# Reshaping a minibinder's interface with YybR

The target was YybR, a putative bacterial HTH-type transcriptional regulator: MTATEPARAAQPTVIDPSLLGEGCPTRRLLRLVGDKWTPIVLYCLSAGECRFGELHRLIPDISKKVLTQVLRKLEADGLVLRTINAGNVPTTTYRLTEAGHRLHEPVAMLCRWAEQNADVLAGYEPR

The starting design was a 76-residue minibinder: SKEEIISKLMTNEFEKAVVRAIKVEAARVRMEQAGKLSEEKKKEFDKQTDEFMKSLNEREKALDELGEELEKELKQ

Structure prediction before any mutation:
């Protein structure tokens, strides 16, 4: 029985921000599956819909310009849905589509493995 | 609709490519880190990486099966 594992596999799981920091082995490995930021944005949105500012706080290394570009691309590819919520002050939120959820799954598997083996991966340099 | 099925097939193929890329890189990590670990540490790392690879293989197989089902549906 593992009493010390705070991260829960059940949805929605809040992402541990330390997994996304600069120099993190998980982040270095995620570059290998495509665009540098796309898998990370998908992972952040897997926990639930976010406003732009919330996403930026979860990924502090990304510039606002690049985050905008990534979100526009993901929306165009059908992986993310942007919603303007009507009300006294309109708000814009982002969430994963069904396709987006499916693509986030292998990233989540990679993050768990990398966390389990962070000491081994600390010296690893992806090509 | 056929459009929905085609979209699901494209997403399925992209996810398989991601899984395969992760498998390739995990194998490279194992090869490059093997000489840097004590025998005890290597044993634990290999065990965890074997379990990881098994999970990736199982997911890839499930995606292959889903793709076959979607292709049959597309022909109807």
């Amino acid at each position: 029985m593992t009493a010390t594992e705070p991260a829960r596999a059940a949805q929605p799981t809040v992402i541990d921000p330390s997994l996304l920091g600069e120099g993190c082995p998980t982040r270095r490995l995620l570059r290998l599956v495509g665009d540098k930021w796309t898998p990370i944005v998908l992972y952040c949105l897997s926990a639930g819909e976010c406003r732009f500012g919330e996403l930026h706080r979860l990924i502090p290394d990304i510039s606002k310009k690049v985050l905008t570009q990534v979100l526009r691309k993901l929306e165009a590819d059908g992986l993310v849905l942007r919603t303007i919520n009507a009300g006294n002050v309109p708000t814009t939120t982002y969430r994963l589509t069904e396709a987006g959820h499916r693509l986030h799954e292998p990233v989540a598997m990679l993050c768990r493995w990398a966390e389990q083996n962070a000491d081994v991966l600390a010296g690893y340099e992806p090509r | 609709s056929k459009e929905e099925i085609i979209s699901k097939l494209m997403t399925n193929e992209f996810e398989k490519a991601v899984v395969r890329a992760i498998k390739v890189e995990a194998a490279r990590v194992r090869m490059e880190q093997a000489g840097k670990l004590s025998e005890e540490k290597k044993k634990e790392f290999d065990k965890q990486t074997d379990e990881f690879m098994k999970s990736l293989n199982e997911r890839e197989k499930a995606l292959d099966e889903l793709g076959e089902e979607l292709e049959k549906e597309l022909k109807q």

The site was a largely helical surface where target L103, P106, M109, L110, W113 and V120 formed a hydrophobic strip, flanked by charged R102, E105 and D119 and a loop bearing Y124 and R127. The binder laid two helices against it.

Every structure, and the effect of every sequence change, was inferred from computer predictions rather than measured. Each trial was built on and compared with the best sequence so far, called the working design. Residues below belong to the binder unless labelled as the target's.

## Trial 1: K41H+L56M

Predicted binding to the target under K41H+L56M was severely impaired. On helix 2, K41 had formed a salt bridge with target D119, and L56 had rested against target M109. Histidine is shorter than lysine and mostly neutral, so it may have given up the bridge, but the variant could not be placed reliably enough to tell. The starting sequence remained the working design.

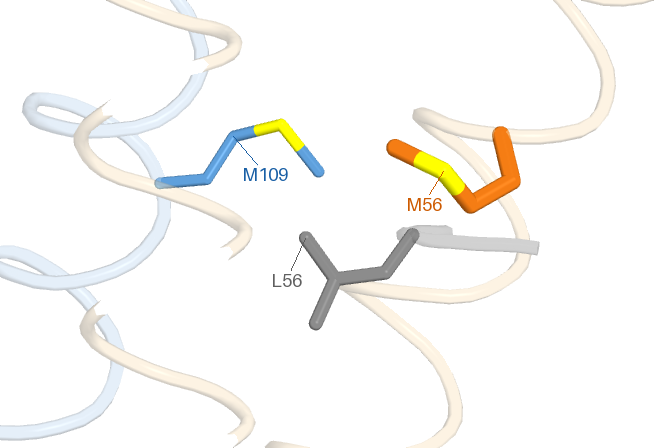
L56M beside target M109, overlaid on the earlier pose, with the old side chain gray, the new one orange and the target blue. In every panel, a dashed line is a polar contact in that particular model; some don't hold up in repeat predictions, and the text doesn't count them.

## Trial 2: E25R+L63A

The modelled interface after E25R+L63A was plausibly far less stable, and the pair was dropped. E25, on helix 1, had touched target L32 and hydrogen-bonded to target Y124, while L63 had only grazed target R102. No dependable arrangement emerged, though arginine reverses the charge and cannot replace glutamate as a hydrogen-bond acceptor.

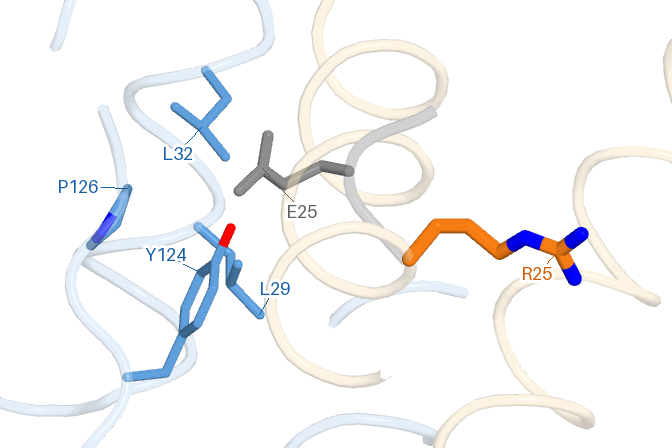
E25R overlaid on the earlier pose, with target L29, L32, Y124 and P126.

## Trial 3: R28W+K42R

Predicted binding with R28W+K42R improved. R28, on helix 1, had hydrogen-bonded to target Y124 but sat near another positive charge, target R127. W28 instead lay against target P17, L20 and R127. The binder shifted, bringing V24 onto target I15 and E25 onto target L30.

Trading charge repulsion for a broad aromatic surface is a reasonable explanation, since position 42 made no lasting contact in either form, but neither substitution was tested alone. Both entered the working design.

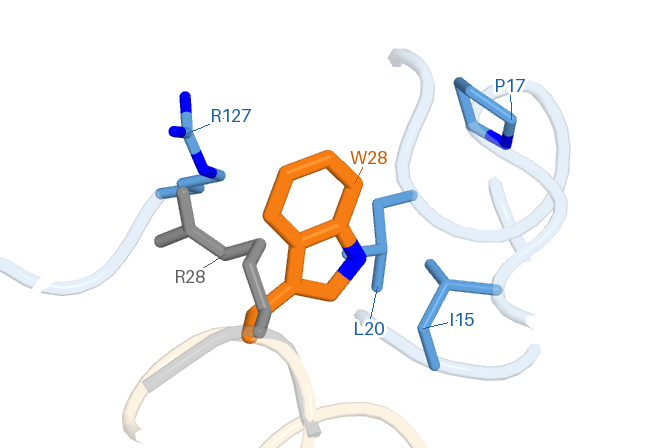
R28W with target I15, P17, L20 and R127, the old binder overlaid on the new pose.

## Trial 4: V24A+R42Y

The computed interaction between the target and the V24A+R42Y variant suffered badly, and the pair was discarded. V24 had nestled among target I15, L19, L20 and T26, whereas R42 had no consistent partner. Alanine would fill less of that mostly nonpolar patch, although the variant's placement was too uncertain to confirm this.

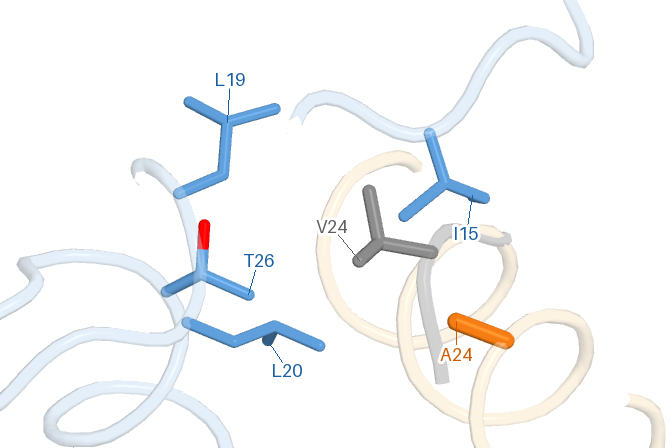
V24A overlaid on the earlier pose, with target I15, L19, L20 and T26.

## Trial 5: V29A+R59Y

With V29A+R59Y, the binder's predicted affinity for the target fell sharply. V29 had fitted between target W113, L121 and Y124, and R59 had lain against target E105. The variant had no trustworthy pose. Alanine may have left a hydrophobic gap, while tyrosine removed a positive charge beside an acidic residue. Neither was kept.

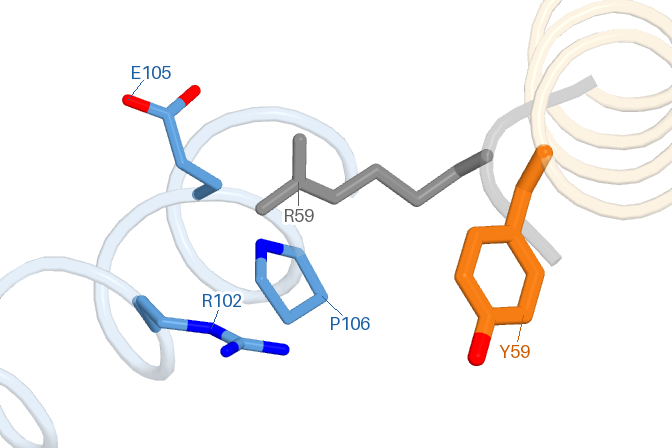
R59Y overlaid on the earlier pose, with target R102, E105 and P106.

## Trial 6: W28D+R42V

Binding under W28D+R42V was predicted to be impaired, so W28 and R42 stayed. D28 formed a salt bridge with target R127 but gave up the tryptophan's contacts with target P17 and L20. Position 42 still had no steady partner. As the binder shifted, N12 lost its hydrogen bond to target R102, and A21 and V24 left target L30 and I15, respectively. A charge pair apparently could not repay the lost contacts.

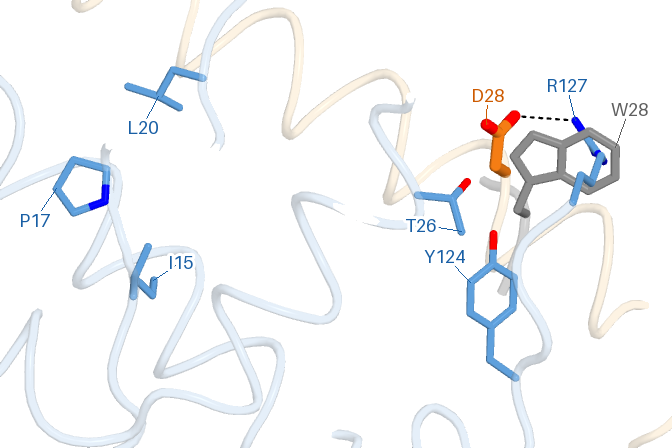
W28D with target I15, P17, L20, T26, Y124 and R127.

## Trial 7: I22Y+T49I

After I22Y+T49I, the computed interface was plausibly much less stable, and the pair was set aside. I22 had pressed against target P106 and L110. T49 had touched target W113, its hydrogen-bond partner in the starting design. Tyrosine may have crowded the hydrophobic strip, and isoleucine lacks threonine's hydroxyl, but there was no reliable complex in which to check either idea.

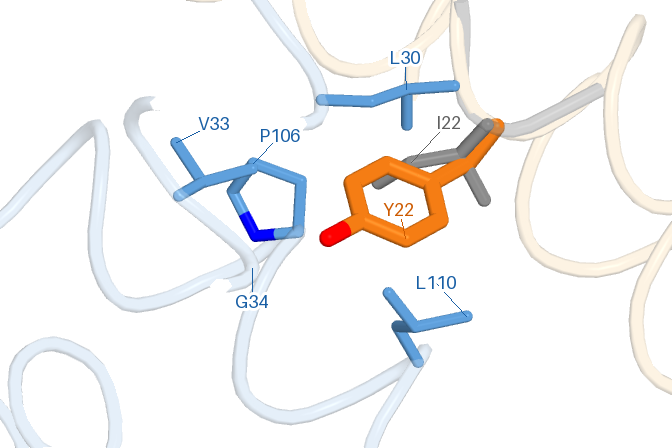
I22Y overlaid on the earlier pose, with target L30, V33, G34, P106 and L110.

## Trial 8: F14Y+E15I

Modelled binding with F14Y+E15I improved. On helix 1, F14 had contacted target L29, L32 and L103, of which Y14 retained only the last. E15 had touched target P106 and formed a salt bridge with target R102, whereas I15 lay against target R102 and L103.

Elsewhere, E32 reached target Y124 and R59 gained a salt bridge with target E105, while T11, V18 and A21 lost contact with target R102, P106 and T26, respectively. Isoleucine may suit the target's leucine and the nonpolar stem of its arginine, but these mixed changes do not clearly explain the gain. Both substitutions were carried forward.

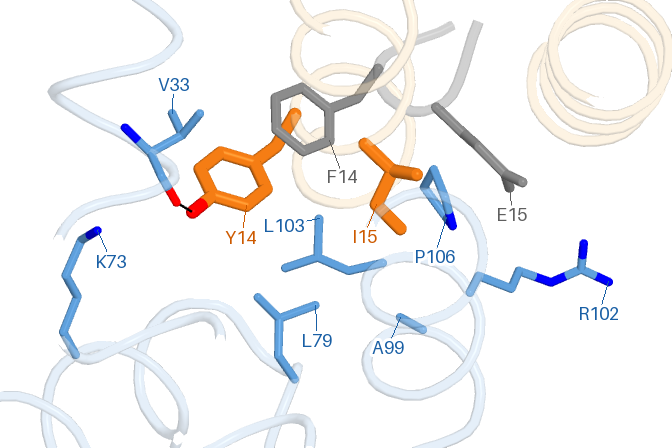
F14Y+E15I with target residues including A99, R102, L103 and P106.

## Trial 9: V29I+L66Y

The predicted interaction between the target and the V29I+L66Y variant suffered greatly, leaving the working design unchanged. V29 had sat among target W113, L121 and Y124, while L66 had only brushed target R102. Either larger side chain might have caused crowding, but without a credible pose the cause remained open.

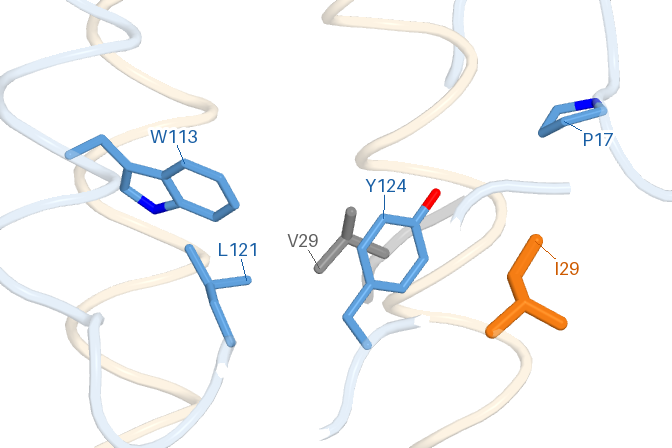
V29I overlaid on the earlier pose, with target P17, W113, L121 and Y124.

## Trial 10: T11Q+E32Q

With T11Q+E32Q, the binder's computed affinity rose. Both positions lay on helix 1 and kept their neighbours, target A99 and Y124 respectively. Q11 added a hydrogen bond to the backbone of target D77, and Q32 another to that of target E125. The binder shifted, with E25 meeting target L29 and Q33 bonding to the backbone of target V120.

Glutamine reaches farther than threonine and, unlike glutamate, can donate a hydrogen bond, which probably suited these target loops. The pair joined the working design, with the credit undivided.

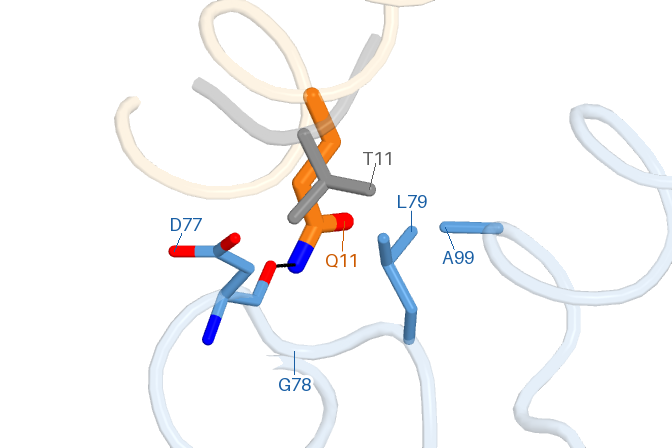
T11Q with target D77, G78, L79 and A99.

## Trial 11: E25I+F52L

Computed binding under E25I+F52L was strongly impaired, and neither substitution was kept. I25 still touched target L32 but lost target L29 and the hydrogen bond to target Y124. On helix 2, L52 retained target M109 and W113 but no longer reached target L110. Q48 gained contact with target Q116, yet W28 left target R127 and Q33 lost its backbone bond. Both the missing acceptor and the smaller hydrophobic side chain could have contributed.

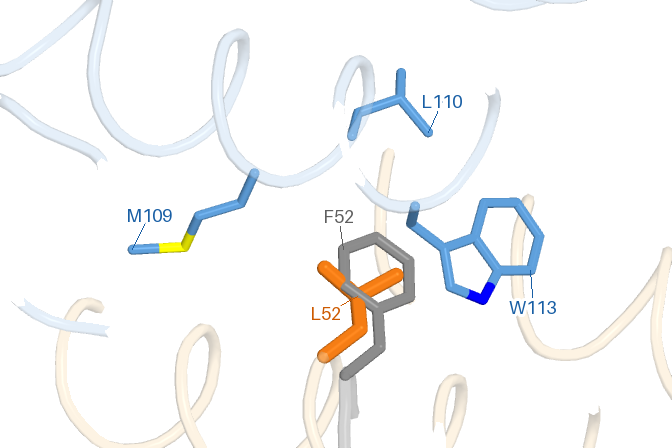
F52L with target M109, L110 and W113.

## Trial 12: Q33I+K41L

The predicted interface after Q33I+K41L was plausibly less stable, and the pair was dropped. I33 stayed against target V120 but lost the bond to its backbone and the contact with target Y124. L41 made no lasting contact, forfeiting the salt bridge to target D119. Q32 also lost its backbone bond, V29 left target L121, and L56 left target P106. This edge of the site seemed to need polar partners.

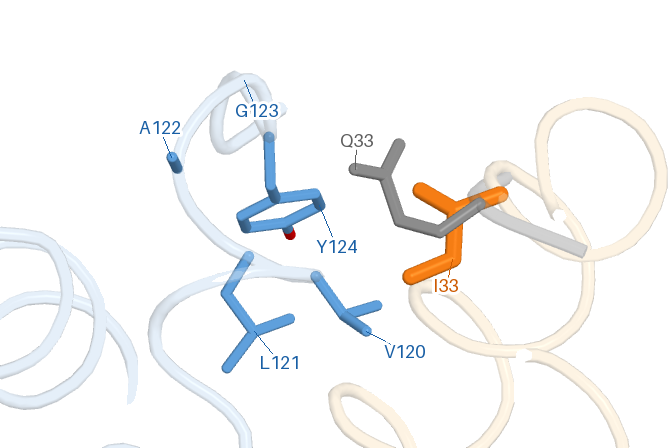
Q33I with target V120, L121, A122, G123 and Y124.

## Trial 13: K41Y+Q48E

Predicted binding with K41Y+Q48E worsened drastically, so the working design stood. K41 had paired with target D119 and touched target V120, and Q48 had hydrogen-bonded to target N117. The variant could not be positioned with confidence. Removing a positive charge and adding a negative one may have made helix 2 a poor match for the target's aspartate.

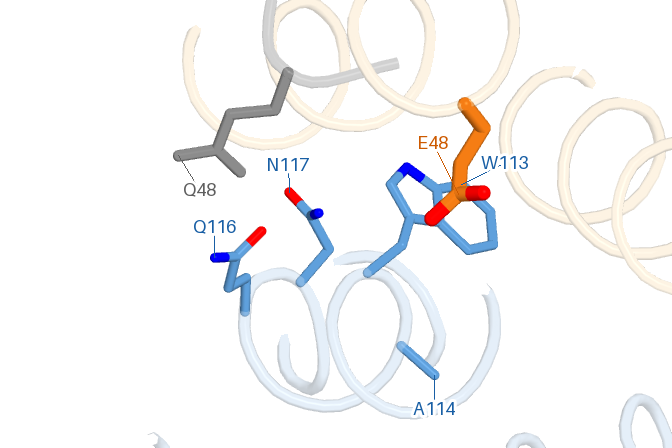
Q48E overlaid on the earlier pose, with target W113, A114, Q116 and N117.

## Trial 14: F52W+L63F

The modelled interaction between the target and the F52W+L63F variant suffered, and the pair was discarded. W52 kept the phenylalanine's contacts with target M109, L110 and W113 and added a hydrogen bond to the backbone of target M109. F63 settled against target R102, which leucine had only skimmed. The contacts do not explain this result, a reminder that adding them need not help.

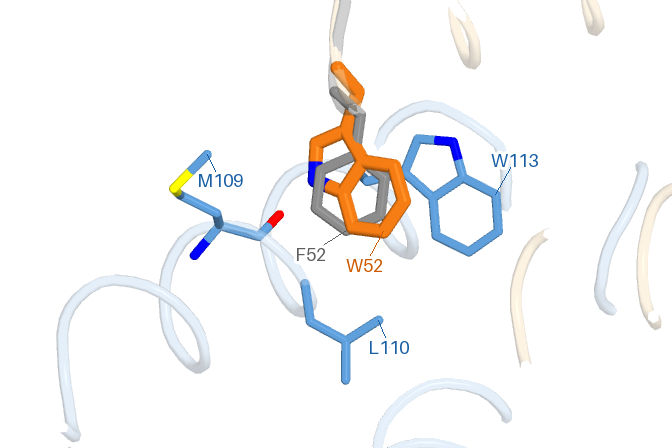
F52W with target M109, L110 and W113.

## Trial 15: V29Y+Q33W

With V29Y+Q33W, predicted affinity fell steeply, and neither substitution was retained. Y29 stayed against target L121 and Y124 but exchanged target W113 for target P25 and a hydrogen bond to the backbone of target G23. W33 covered target V120, G123 and Y124 without glutamine's backbone bond.

I22 gained target L29 and E25 formed a salt bridge with target R28, but the hydrogen bonds from E25, Q32 and Q48 to target Y124, E125 and N117 all disappeared. The bulky rings may have disrupted the surrounding polar network.

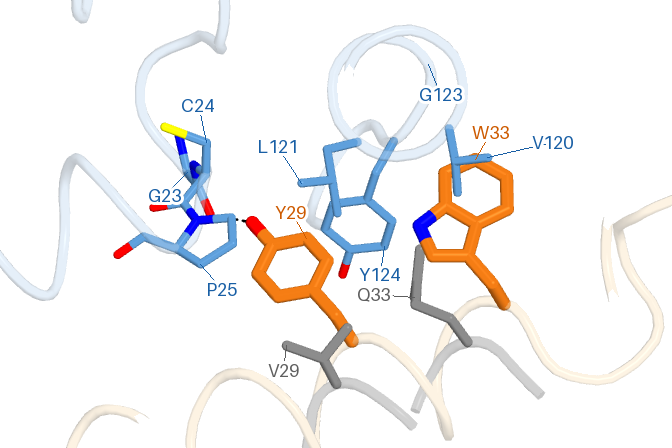
V29Y+Q33W with target residues including G23, P25, V120, L121 and Y124.

## Trial 16: I15H+Q33M

Binding under I15H+Q33M was computed to be impaired, so the pair was left behind. H15 remained on target R102 and L103 and traded target A99 for target P106. M33 touched target V120 and G123 but lost target Y124 and the backbone bond. Y14 gained target L79, and A21 and I22 gained target V33, while Q11, E25 and L56 each lost packing. Methionine's inability to donate a hydrogen bond may have mattered, as may histidine's polarity.

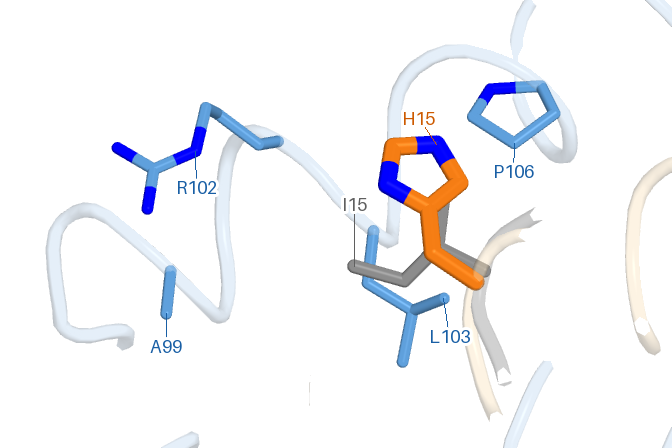
I15H with target A99, R102, L103 and P106.

## Trial 17: A21G+E25L

The modelled interface after A21G+E25L was plausibly far less stable, and the pair was not kept. Position 21 made only glancing contact in either form. L25 moved from target L29 and L32 to target L30 and L110, without the hydrogen bond to target Y124. W28 left target R127, V29 left target L121, and Q32 lost its backbone bond. Removing glutamate may have loosened the hold on the target's loop, while glycine can destabilize a helix.

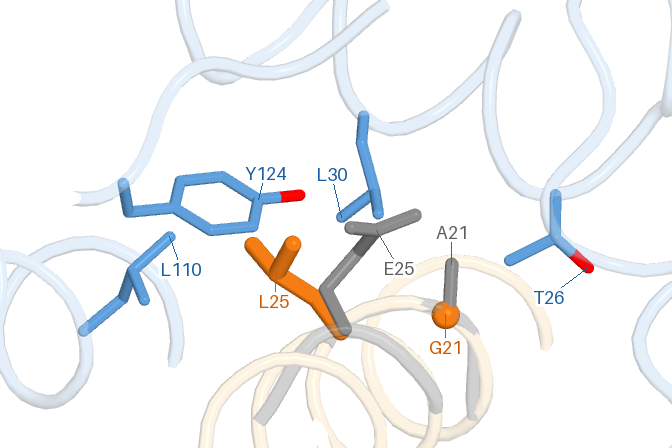
A21G+E25L with target T26, L30, L110 and Y124, the old binder overlaid on the new pose.

## The final design: T11Q+F14Y+E15I+R28W+E32Q+K42R

The best design overall came from trial 10 and included the substitutions of trials 3 and 8. Its predicted binding was far better than that of the start, and its interface was modelled with confidence.

Final sequence: SKEEIISKLMQNEYIKAVVRAIKVEAAWVRMQQAGKLSEEKRKEFDKQTDEFMKSLNEREKALDELGEELEKELKQ

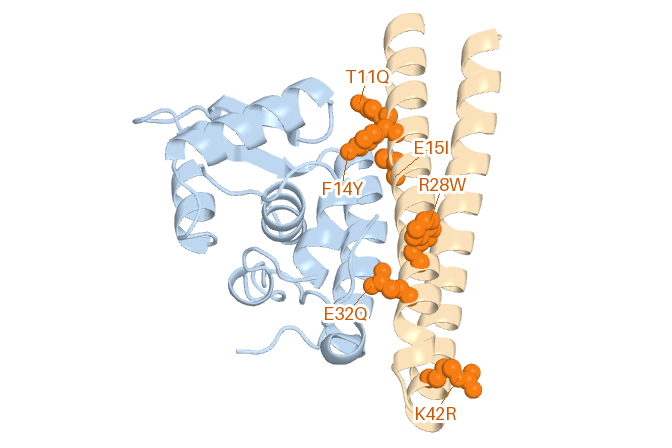
The whole final complex, with the target pale blue, the binder pale orange and the side chains that differ from the start as orange spheres.

## What this target wants from a binder

Because substitutions came in pairs, preferences at single positions are inferences. The predictions favored a closely fitted hydrophobic core: I22 against target P106 and L110, a compact V29 among target W113, L121 and Y124, and aromatic F45 and F52 around target W113. They also favored aromatic Y14 with nonpolar I15 at target L103, and tryptophan over either charge tried at position 28, beside target R127.

Around that core, the predictions favored specific polar partners. These were an acceptor, E25, for target Y124; glutamines at 11, 32 and 33 for the target's backbone; a neutral Q48 for target N117; and positive K41 and R59 for target D119 and E105.

They disfavored every variant that replaced E25, Q33 or K41, or resized V29 or F52 in either direction. Pairs that trimmed V24 or enlarged I22 also fared poorly. Above all, they argued against adding bulk or hydrophobic surface at the expense of the hydrogen bonds around target Y124.